# A minibinder against a Kingella kingae restriction endonuclease subunit S

The target is restriction endonuclease subunit S from Kingella kingae, possibly a single domain of it.

Target sequence: MENAFLASGGEFVQKKVGDIFQIETGSLVGTEKLTNGEIRRISAKNENNGIIGSFNTLNVEEARHFENFITVNFFGKAFYHPYQASVEMKVHVLKMKNHIFNKYTGLYLTALLDKRFSENYSYGSQLSSSKLKQHDFYIELPYQNNEIAFDYMERFVQQLRAERAQELRAERAQELRAFLKLSNLTDVNLSKDEENALAQLSGSLNWKEFRLDDLFNIATGRDVIIGK

Starting minibinder, 77 residues: MFYLMIIKNAYFLFFKDEKLRKKYIKLLKEKGLDFETEDIVFEDTGETIYEIFIISEDTEEVLKILLEIYKQVEKES

Predicted starting complex, target first:
């Protein structure tokens, strides 16, 4: 994927976050005004990925609402929100002027922002909106023809999807091959992969956390872990 | 069975069996999770992999709900 992009004239360019994103910040709303409703509310807490519930905030004068955006909180954690939400103080809302995020570009950019900021801030050293706007914080973006290559971002995430789907298909093929070997029991030496595939056929589901820190590593040399 | 891919706060579930995905869709609706669906068609064989896409900032809740659904579906098969 990346080699083909580079060969086609693509490049990765260091860009200042404050130049690329429109940055706004949420607002404080007193808890007494947060009555039950349908609008998600995003806070700066790292637990539960920042959601503090769903409320009726459209009629709350001081509530700030956004739709289809990325948040970066004052600890530097990033999340993608393809829905409408109200946003609490100390949570920074990032959008792009000339691009409407889709699930692929939104996730790609979220992973880059999270990688850039998430290990650098604490209660004693917070990421403010003025720092995001004004400081020399850079991320590497794919460019082609002097424009941000949003289609590369989409293709990258879609390729991860396709590789996971292909692994599922391949497991079916491996399962059949292991079964055929067992059926020909004149010489039974199963590989470790064949034994694992047969175990999965027996209906045992291991809950594996397939972390996609893979996107977290996109900008640092493509240490994307595929097919865990 | 299904295959789970997680990208930040997004969860992609992949199924070989469309009927199994339909069972998960019903149960996800009952649990109150929002999701989207898409089909992935492979050109070489025409084989389709069935996808559910969930986005939620509460990873623990999503994984608990998916485990509950898995257990319920296994009891019914």
């Amino acid at each position: 994927m990346e080699n083909a992009f580079l060969a086609s004239g693509g490049e990765f360019v260091q860009k200042k976050v404050g130049d690329i994103f429109q940055i706004e910040t949420g607002s404080l709303v007193g808890t007494e005004k947060l009555t039950n409703g349908e609008i998600r509310r995003i806070s700066a807490k790292n637990e539960n990925n920042g959601i503090i519930g769903s409320f009726n905030t459209l009629n709350v004068e001081e509530a700030r609402h956004f739709e289809n955006f990325i948040t970066v909180n004052f600890f530097g954690k990033a999340f993608y929100h393809p829905y409408q939400a109200s946003v609490e103080m100390k949570v920074h809302v990032l959008k792009m002027k000339n691009h409407i995020f889709n699930k692929y570009t939104g996730l790609y950019l979220t992973a880059l922002l999270d990688k850039r900021f998430s290990e650098n801030y604490s209660y004693g050293s917070q990421l403010s909106s003025s720092k995001l706007k004004q400081h020399d914080f850079y991320i590497e973006l794919p460019y082609q023809n002097n424009e941000i290559a949003f289609d590369y971002m989409e293709r990258f995430v879609q390729q991860l999807r396709a590789e996971r789907a292909q692994e599922l298909r391949a497991e079916r093929a491996q399962e059949l091959r292991a079964f055929l070997k067992l059926s020909n029991l004149t010489d039974v030496n199963l590989s470790k992969d064949e034994e694992n595939a047969l175990a999965q056929l027996s209906g045992s589901l291991n809950w594996k956390e397939f972390r996609l820190d893979d996107l977290f590593n996109i900008a640092t040399g493509r240490d994307v872990i595929i097919g865990k | 069975m299904f295959y789970l891919m997680i990208i930040k706060n997004a969860y992609f579930l992949f199924f070989k069996d469309e009927k199994l995905r339909k069972k998960y869709i019903k149960l996800l609706k009952e649990k109150g999770l929002d999701f989207e669906t898409e089909d992935i068609v492979f050109e070489d064989t025409g084989e389709t992999i069935y996808e559910i896409f969930i986005i939620s900032e509460d990873t623990e809740e999503v994984l608990k709900i998916l485990l509950e659904i898995y257990k319920q579906v296994e009891k019914e098969s």

The site includes a helical stretch of the target from Val157 to Glu171, where arginines alternate with alanines and leucines. Other helical residues, including Lys103, Leu107 and Asp114, contribute, as does a strand and loop from Ala78 to Tyr83. All structures and outcomes here are computed, and none has been tested experimentally.

Each round makes its replacements in the incumbent, the best binder so far, and is compared with it.

## Around target Asp114, Lys103 and Phe79

In round 1, the Lys8Leu variant is predicted to bind about as well as the incumbent, which stays. Binder loop residue Lys8 forms a salt bridge with target Asp114. In a shifted pose, leucine instead packs against target Thr110, Ala111, Asp114 and Leu212, so nonpolar contact may compensate for the lost charge pair.

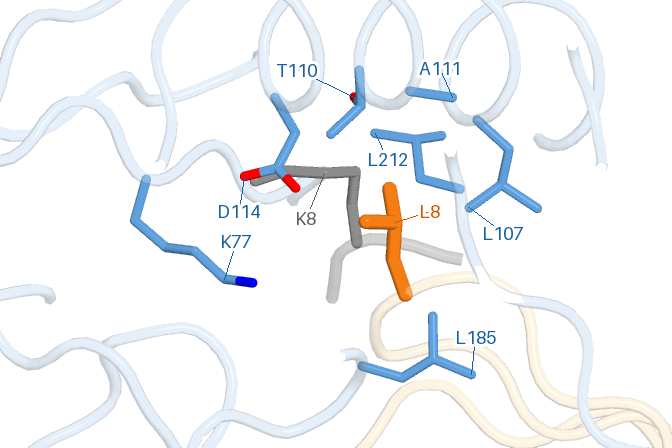
Lys8Leu near Thr110, Ala111 and Asp114, with the old side chain gray, the new one orange and target residues blue. These views use one predicted model apiece and draw its polar contacts as dashes; a bond that most other predictions lack is treated as absent in the text.

For Phe53Leu in round 2, the model expects binding to rise, and the variant becomes the incumbent. Both side chains, on the binder's fourth strand, rest against target Lys103. The pose shifts, adding a salt bridge from binder Glu36 to Lys103 and packing of binder Ile40 on target Ala165. The smaller leucine may let the sheet settle more closely.

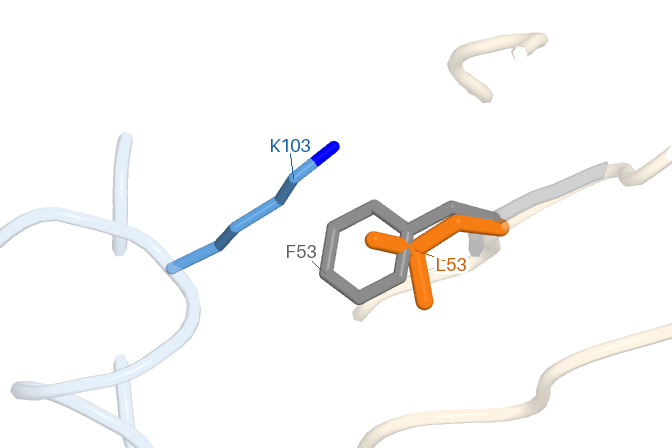
Phe53Leu beside target Lys103, with the old binder overlaid on the new pose.

Round 3, Asn9Ile/Tyr70Met, is predicted to destabilize the complex severely and is dropped. Binder loop residue Asn9 packs against target Phe79 and hydrogen-bonds to the Tyr80 backbone, while Tyr70, in the second helix, only grazes target Leu180. The variant has no reliable pose. An isoleucine side chain cannot make that hydrogen bond, but either replacement could be responsible.

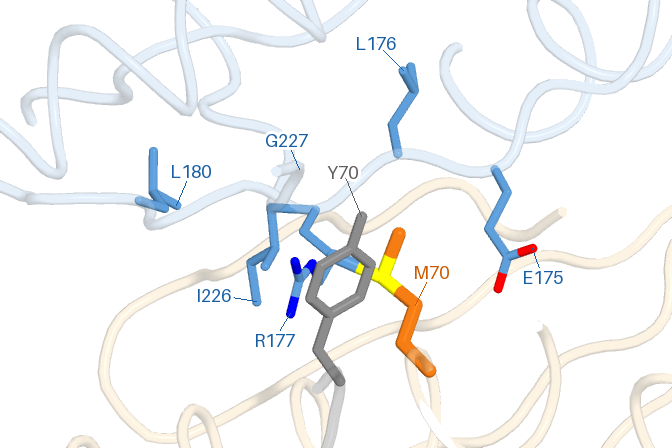
Tyr70Met near target Leu176, Arg177 and Leu180.

In round 4, the Ile55Val variant is expected to bind less tightly than the incumbent and is set aside. Ile55, on the binder's fourth strand, reaches target Tyr80 and Pro82. Valine, one carbon smaller, keeps only Pro82 as the pose shifts, suggesting that this patch rewards the longer reach.

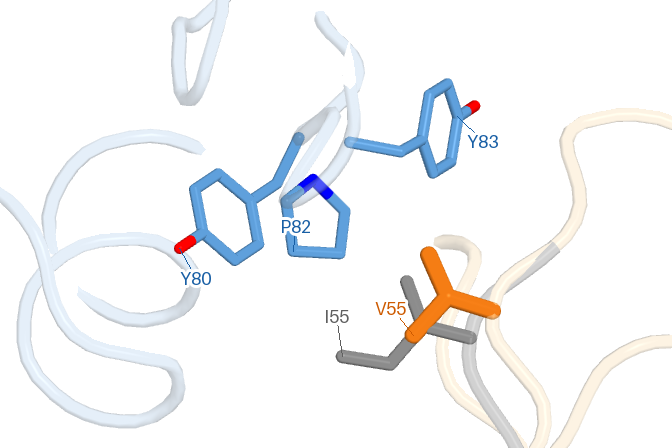
Ile55Val beside target Tyr80, Pro82 and Tyr83.

## The arginine-rich helix and its surroundings

For Asp44Trp in round 5, the model expects binding to fall sharply, so the incumbent stays. Binder loop residue Asp44 forms a salt bridge with target Arg169. Tryptophan removes the charge and adds bulk, and no dependable pose emerges. The lost charge pair is a plausible cause.

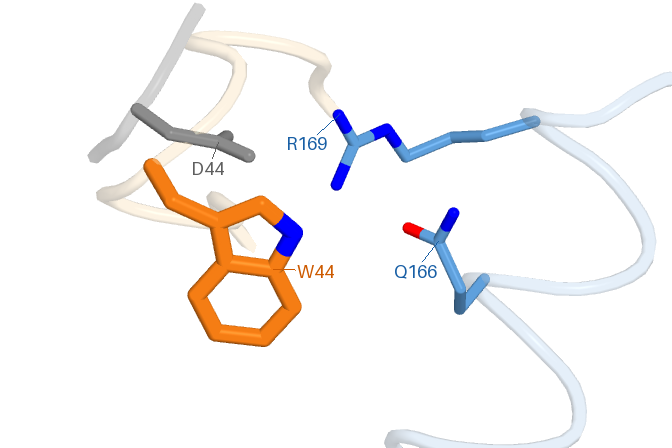
Asp44Trp near target Gln166 and Arg169, overlaid on the earlier pose.

Round 6, Lys16Arg/Tyr70Lys, greatly destabilizes the modelled complex and is discarded. Binder loop residue Lys16 lies against target Leu168 and Arg169, and Tyr70 has only its marginal contact with Leu180. The variant cannot be placed with confidence. Arginine keeps the charge at position 16, and the contacts do not explain so large a loss.

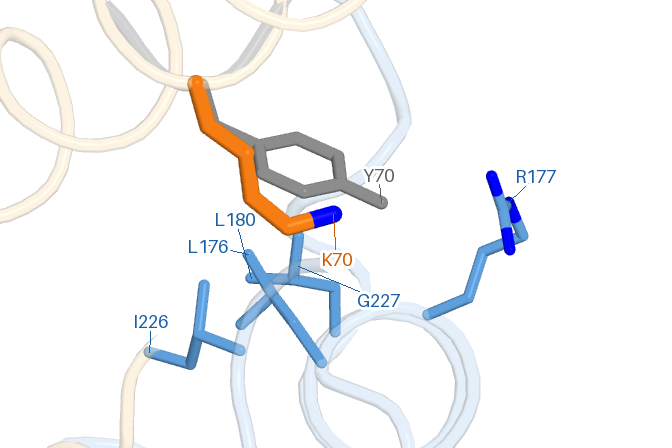
Tyr70Lys near target Leu176, Arg177 and Leu180, overlaid on the earlier pose.

In round 7, the Phe12Glu/Glu57Gln variant is predicted to bind far less tightly and is not kept. Phe12, on the binder's second strand, packs against target Leu107 and Arg161, while loop residue Glu57 rests on target Ile52, Phe79 and His81. No convincing pose remains. Putting a charge against Leu107 could be costly, though the two replacements are not separated.

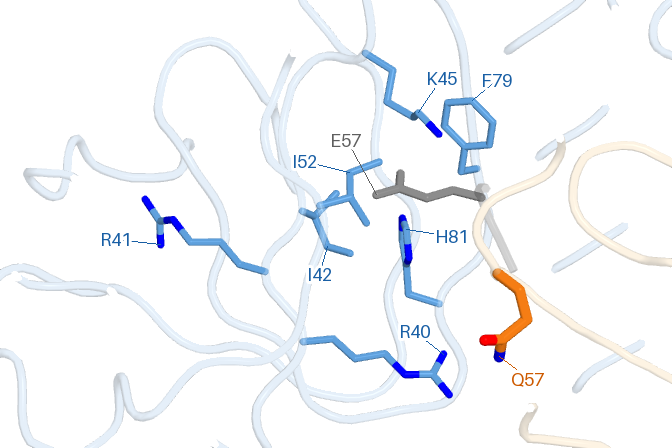
Glu57Gln near target Arg40, Ile52, Phe79 and His81, overlaid on the earlier pose.

For Met5Leu/Asn9Ile in round 8, the model expects a steep fall in binding, and the incumbent stays. Met5, on the binder's first strand, lies across target Leu160, Arg161 and Arg164. Branched leucine may fit there less well than flexible methionine, but the pose is unresolved. Asn9Ile is shared with round 3, so the lost hydrogen bond to Tyr80 could explain both results.

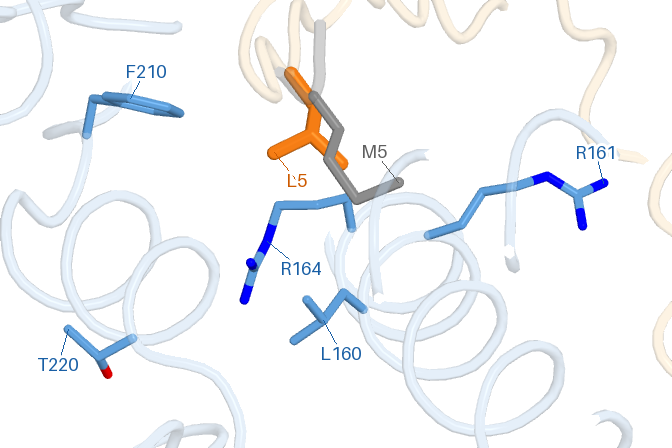
Met5Leu beside target Leu160, Arg161 and Arg164.

## The binder's sheet and the target beneath it

Round 9, Ile6Pro, is predicted to destabilize the complex strongly and is dropped. Ile6, on the binder's first strand, has no consistent target contact in the incumbent, yet the variant lacks a credible pose. Proline has no backbone NH and suits strands poorly, so the damage probably lies in the binder's fold.

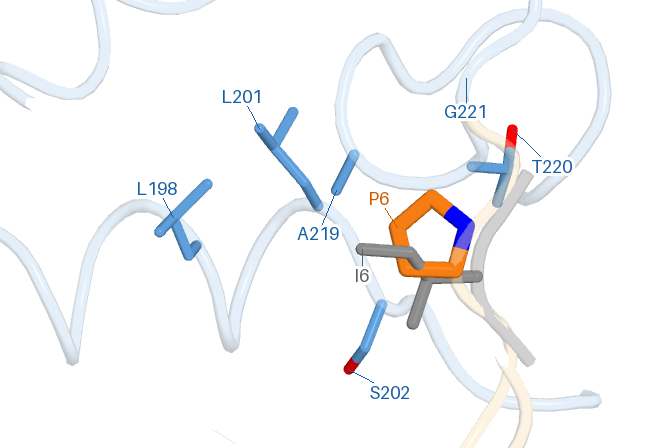
Ile6Pro near target Leu201, Ala219 and Thr220, overlaid on the earlier pose.

In round 10, the Ile6Glu/Asp34Arg variant is expected to bind less tightly and is set aside. Glu6 merely brushes target Ala219 and Arg222. In a binder loop, Asp34's salt bridge with target Arg40 gives way to two positive charges close together. The pose shifts, and binder Asn9 loses Phe79 and Tyr80, while binder Ser56 picks up the Tyr80 backbone. Repulsion may contribute, but it is not tested alone.

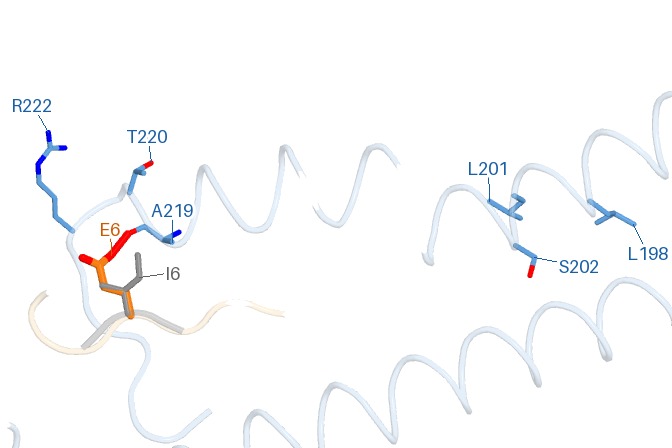
Ile6Glu near target Ala219, Thr220 and Arg222.

For Asp44Asn/Ile49Arg in round 11, the model expects binding to fall heavily, and the pair is discarded. Asparagine removes the charge that binder Asp44 offers target Arg169. Ile49, on the fourth strand, packs against target Ala165, Leu168 and Arg169, where another arginine would bring like charge. No reliable pose forms, and either change could account for that.

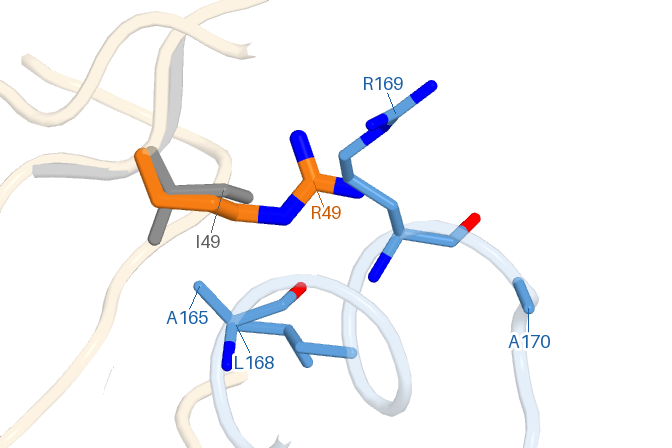
Ile49Arg beside target Ala165, Leu168 and Arg169, overlaid on the earlier pose.

## Target Phe79 to Pro82

Round 12, Asn9Glu/Ile55Pro, greatly destabilizes the predicted complex and is not kept. Binder Glu9 still touches target Phe79 but lacks the hydrogen bond to Tyr80, and Pro55 gives up isoleucine's packing on Tyr80 and Pro82. In the shifted pose, binder Ile7 gains target Leu160 and Lys8 gains the Ala78 backbone, apparently too little to compensate.

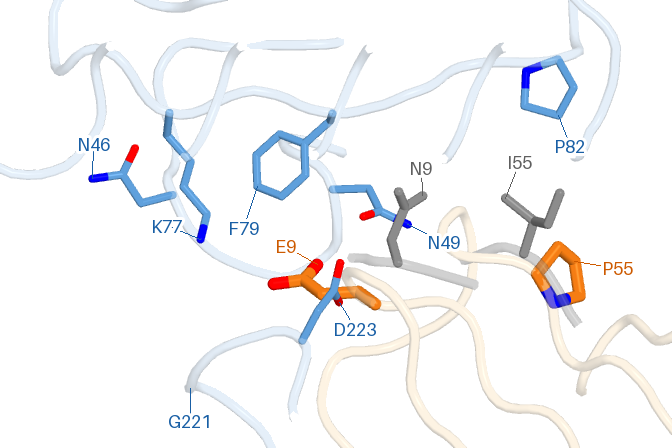
Asn9Glu/Ile55Pro near target Asn49, Phe79 and Pro82.

In round 13, the Asn9His variant is predicted to bind less tightly, so the incumbent stays. Histidine retains the packing on target Phe79 but loses the Tyr80 hydrogen bond. The pose shifts, taking binder Lys8 off target Ala111 and adding contacts with target Ala178 and Phe179. This single replacement suggests that asparagine's hydrogen bond matters beyond its packing.

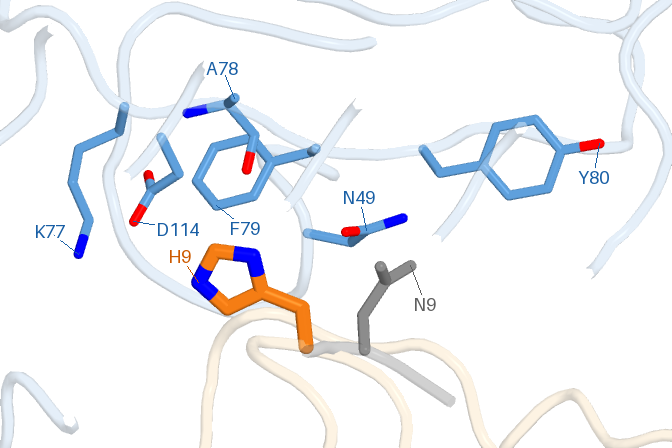
Asn9His beside target Ala78, Phe79 and Tyr80.

## Target Lys103, Leu107 and the arginines

For Glu36Asp/Glu38Trp in round 14, the model expects a large fall in binding, and the variant is dropped. Both glutamates, on the binder's third strand, pair with target Lys103, and Glu38 also pairs with Arg161. The variant docks differently, with Asp36 at Arg161 and Ala165, and Trp38 against Ala165 and Arg169. The long acidic side chains may together fix the sheet's position.

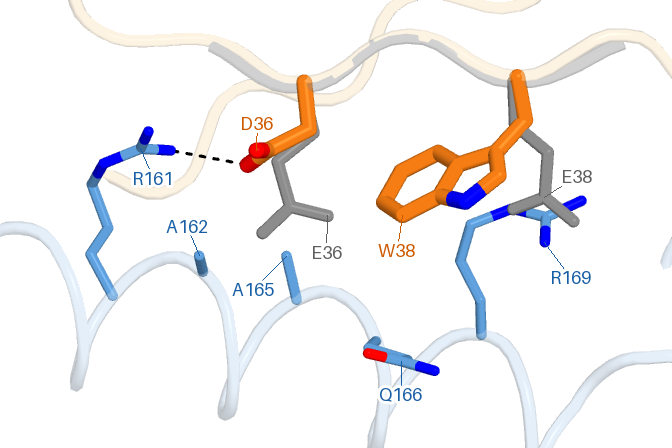
Glu36Asp/Glu38Trp near target Arg161, Ala165 and Arg169, with the old binder overlaid on the new pose.

Round 15, Ala10Gly/Leu67Glu, is predicted to stabilize the complex greatly and becomes the incumbent. Ala10, on the binder's second strand, packs against target Leu107, which glycine only skims. As the pose shifts, binder Ile7 takes up Leu107 and Lys8 hydrogen-bonds to the target Ala78 backbone. Position 67, in the second helix, has no lasting target contact before or after. Glycine may make room for the neighboring loop, but neither replacement can be credited alone.

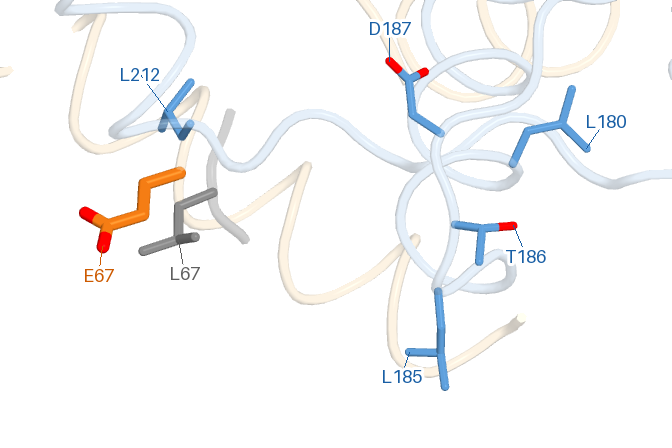
Leu67Glu near target Leu180, Leu185 and Leu212.

In round 16, the Glu47Gln variant is expected to bind far less tightly than the new incumbent and is discarded. Glu47, on the binder's fourth strand, packs against target Arg169 and forms a salt bridge with it. In a different pose, glutamine instead touches target Thr186 and hydrogen-bonds to the backbone of Leu185 and Asp187. With the side chain's size nearly unchanged, charge is the likely requirement.

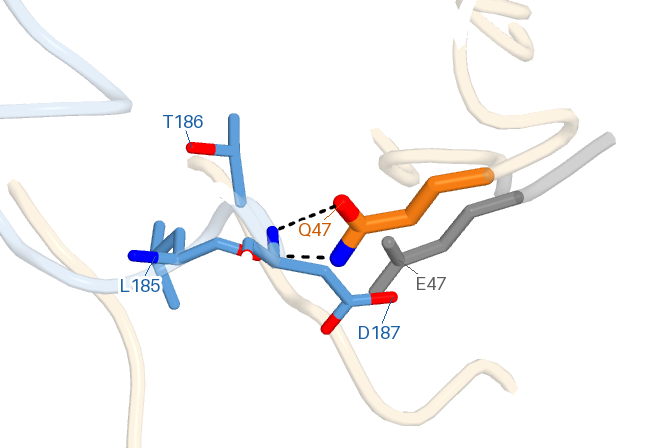
Glu47Gln near target Leu185, Thr186 and Asp187, with the old binder overlaid on the new pose.

## The interface as a whole

The best design is that of round 15, carrying Phe53Leu/Ala10Gly/Leu67Glu. It has a confidently modelled interface and is predicted to bind far better than the starting binder.

Final sequence: MFYLMIIKNGYFLFFKDEKLRKKYIKLLKEKGLDFETEDIVFEDTGETIYEILIISEDTEEVLKILEEIYKQVEKES

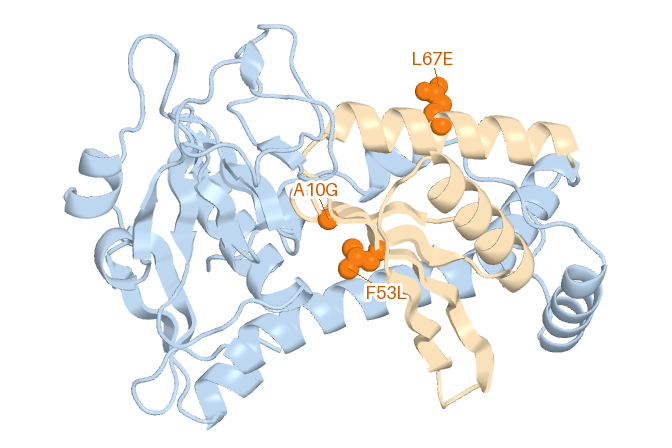
The final complex, with the target pale blue, the binder pale orange and side chains that differ from the start as orange spheres.

The predictions favor acidic binder residues facing the target's positive charges: Asp44 and Glu47 at Arg169, Glu36 and Glu38 at Lys103, and Glu38 and Glu51 at Arg161. Between them, nonpolar binder residues Met5, Phe12, Phe14, Ile40, Phe42 and Ile49 cover the arginine-rich helix, though none is varied alone.

Elsewhere, the predictions favor binder Asn9 for its hydrogen bond to target Tyr80, isoleucine over valine at 55, leucine over phenylalanine at 53, and Gly10 together with Glu67. Position 8 tolerates lysine or leucine in the starting design. They argue against removing the acids around target Arg169, putting proline in the binder's strands, and placing positive charge beside the target's arginines.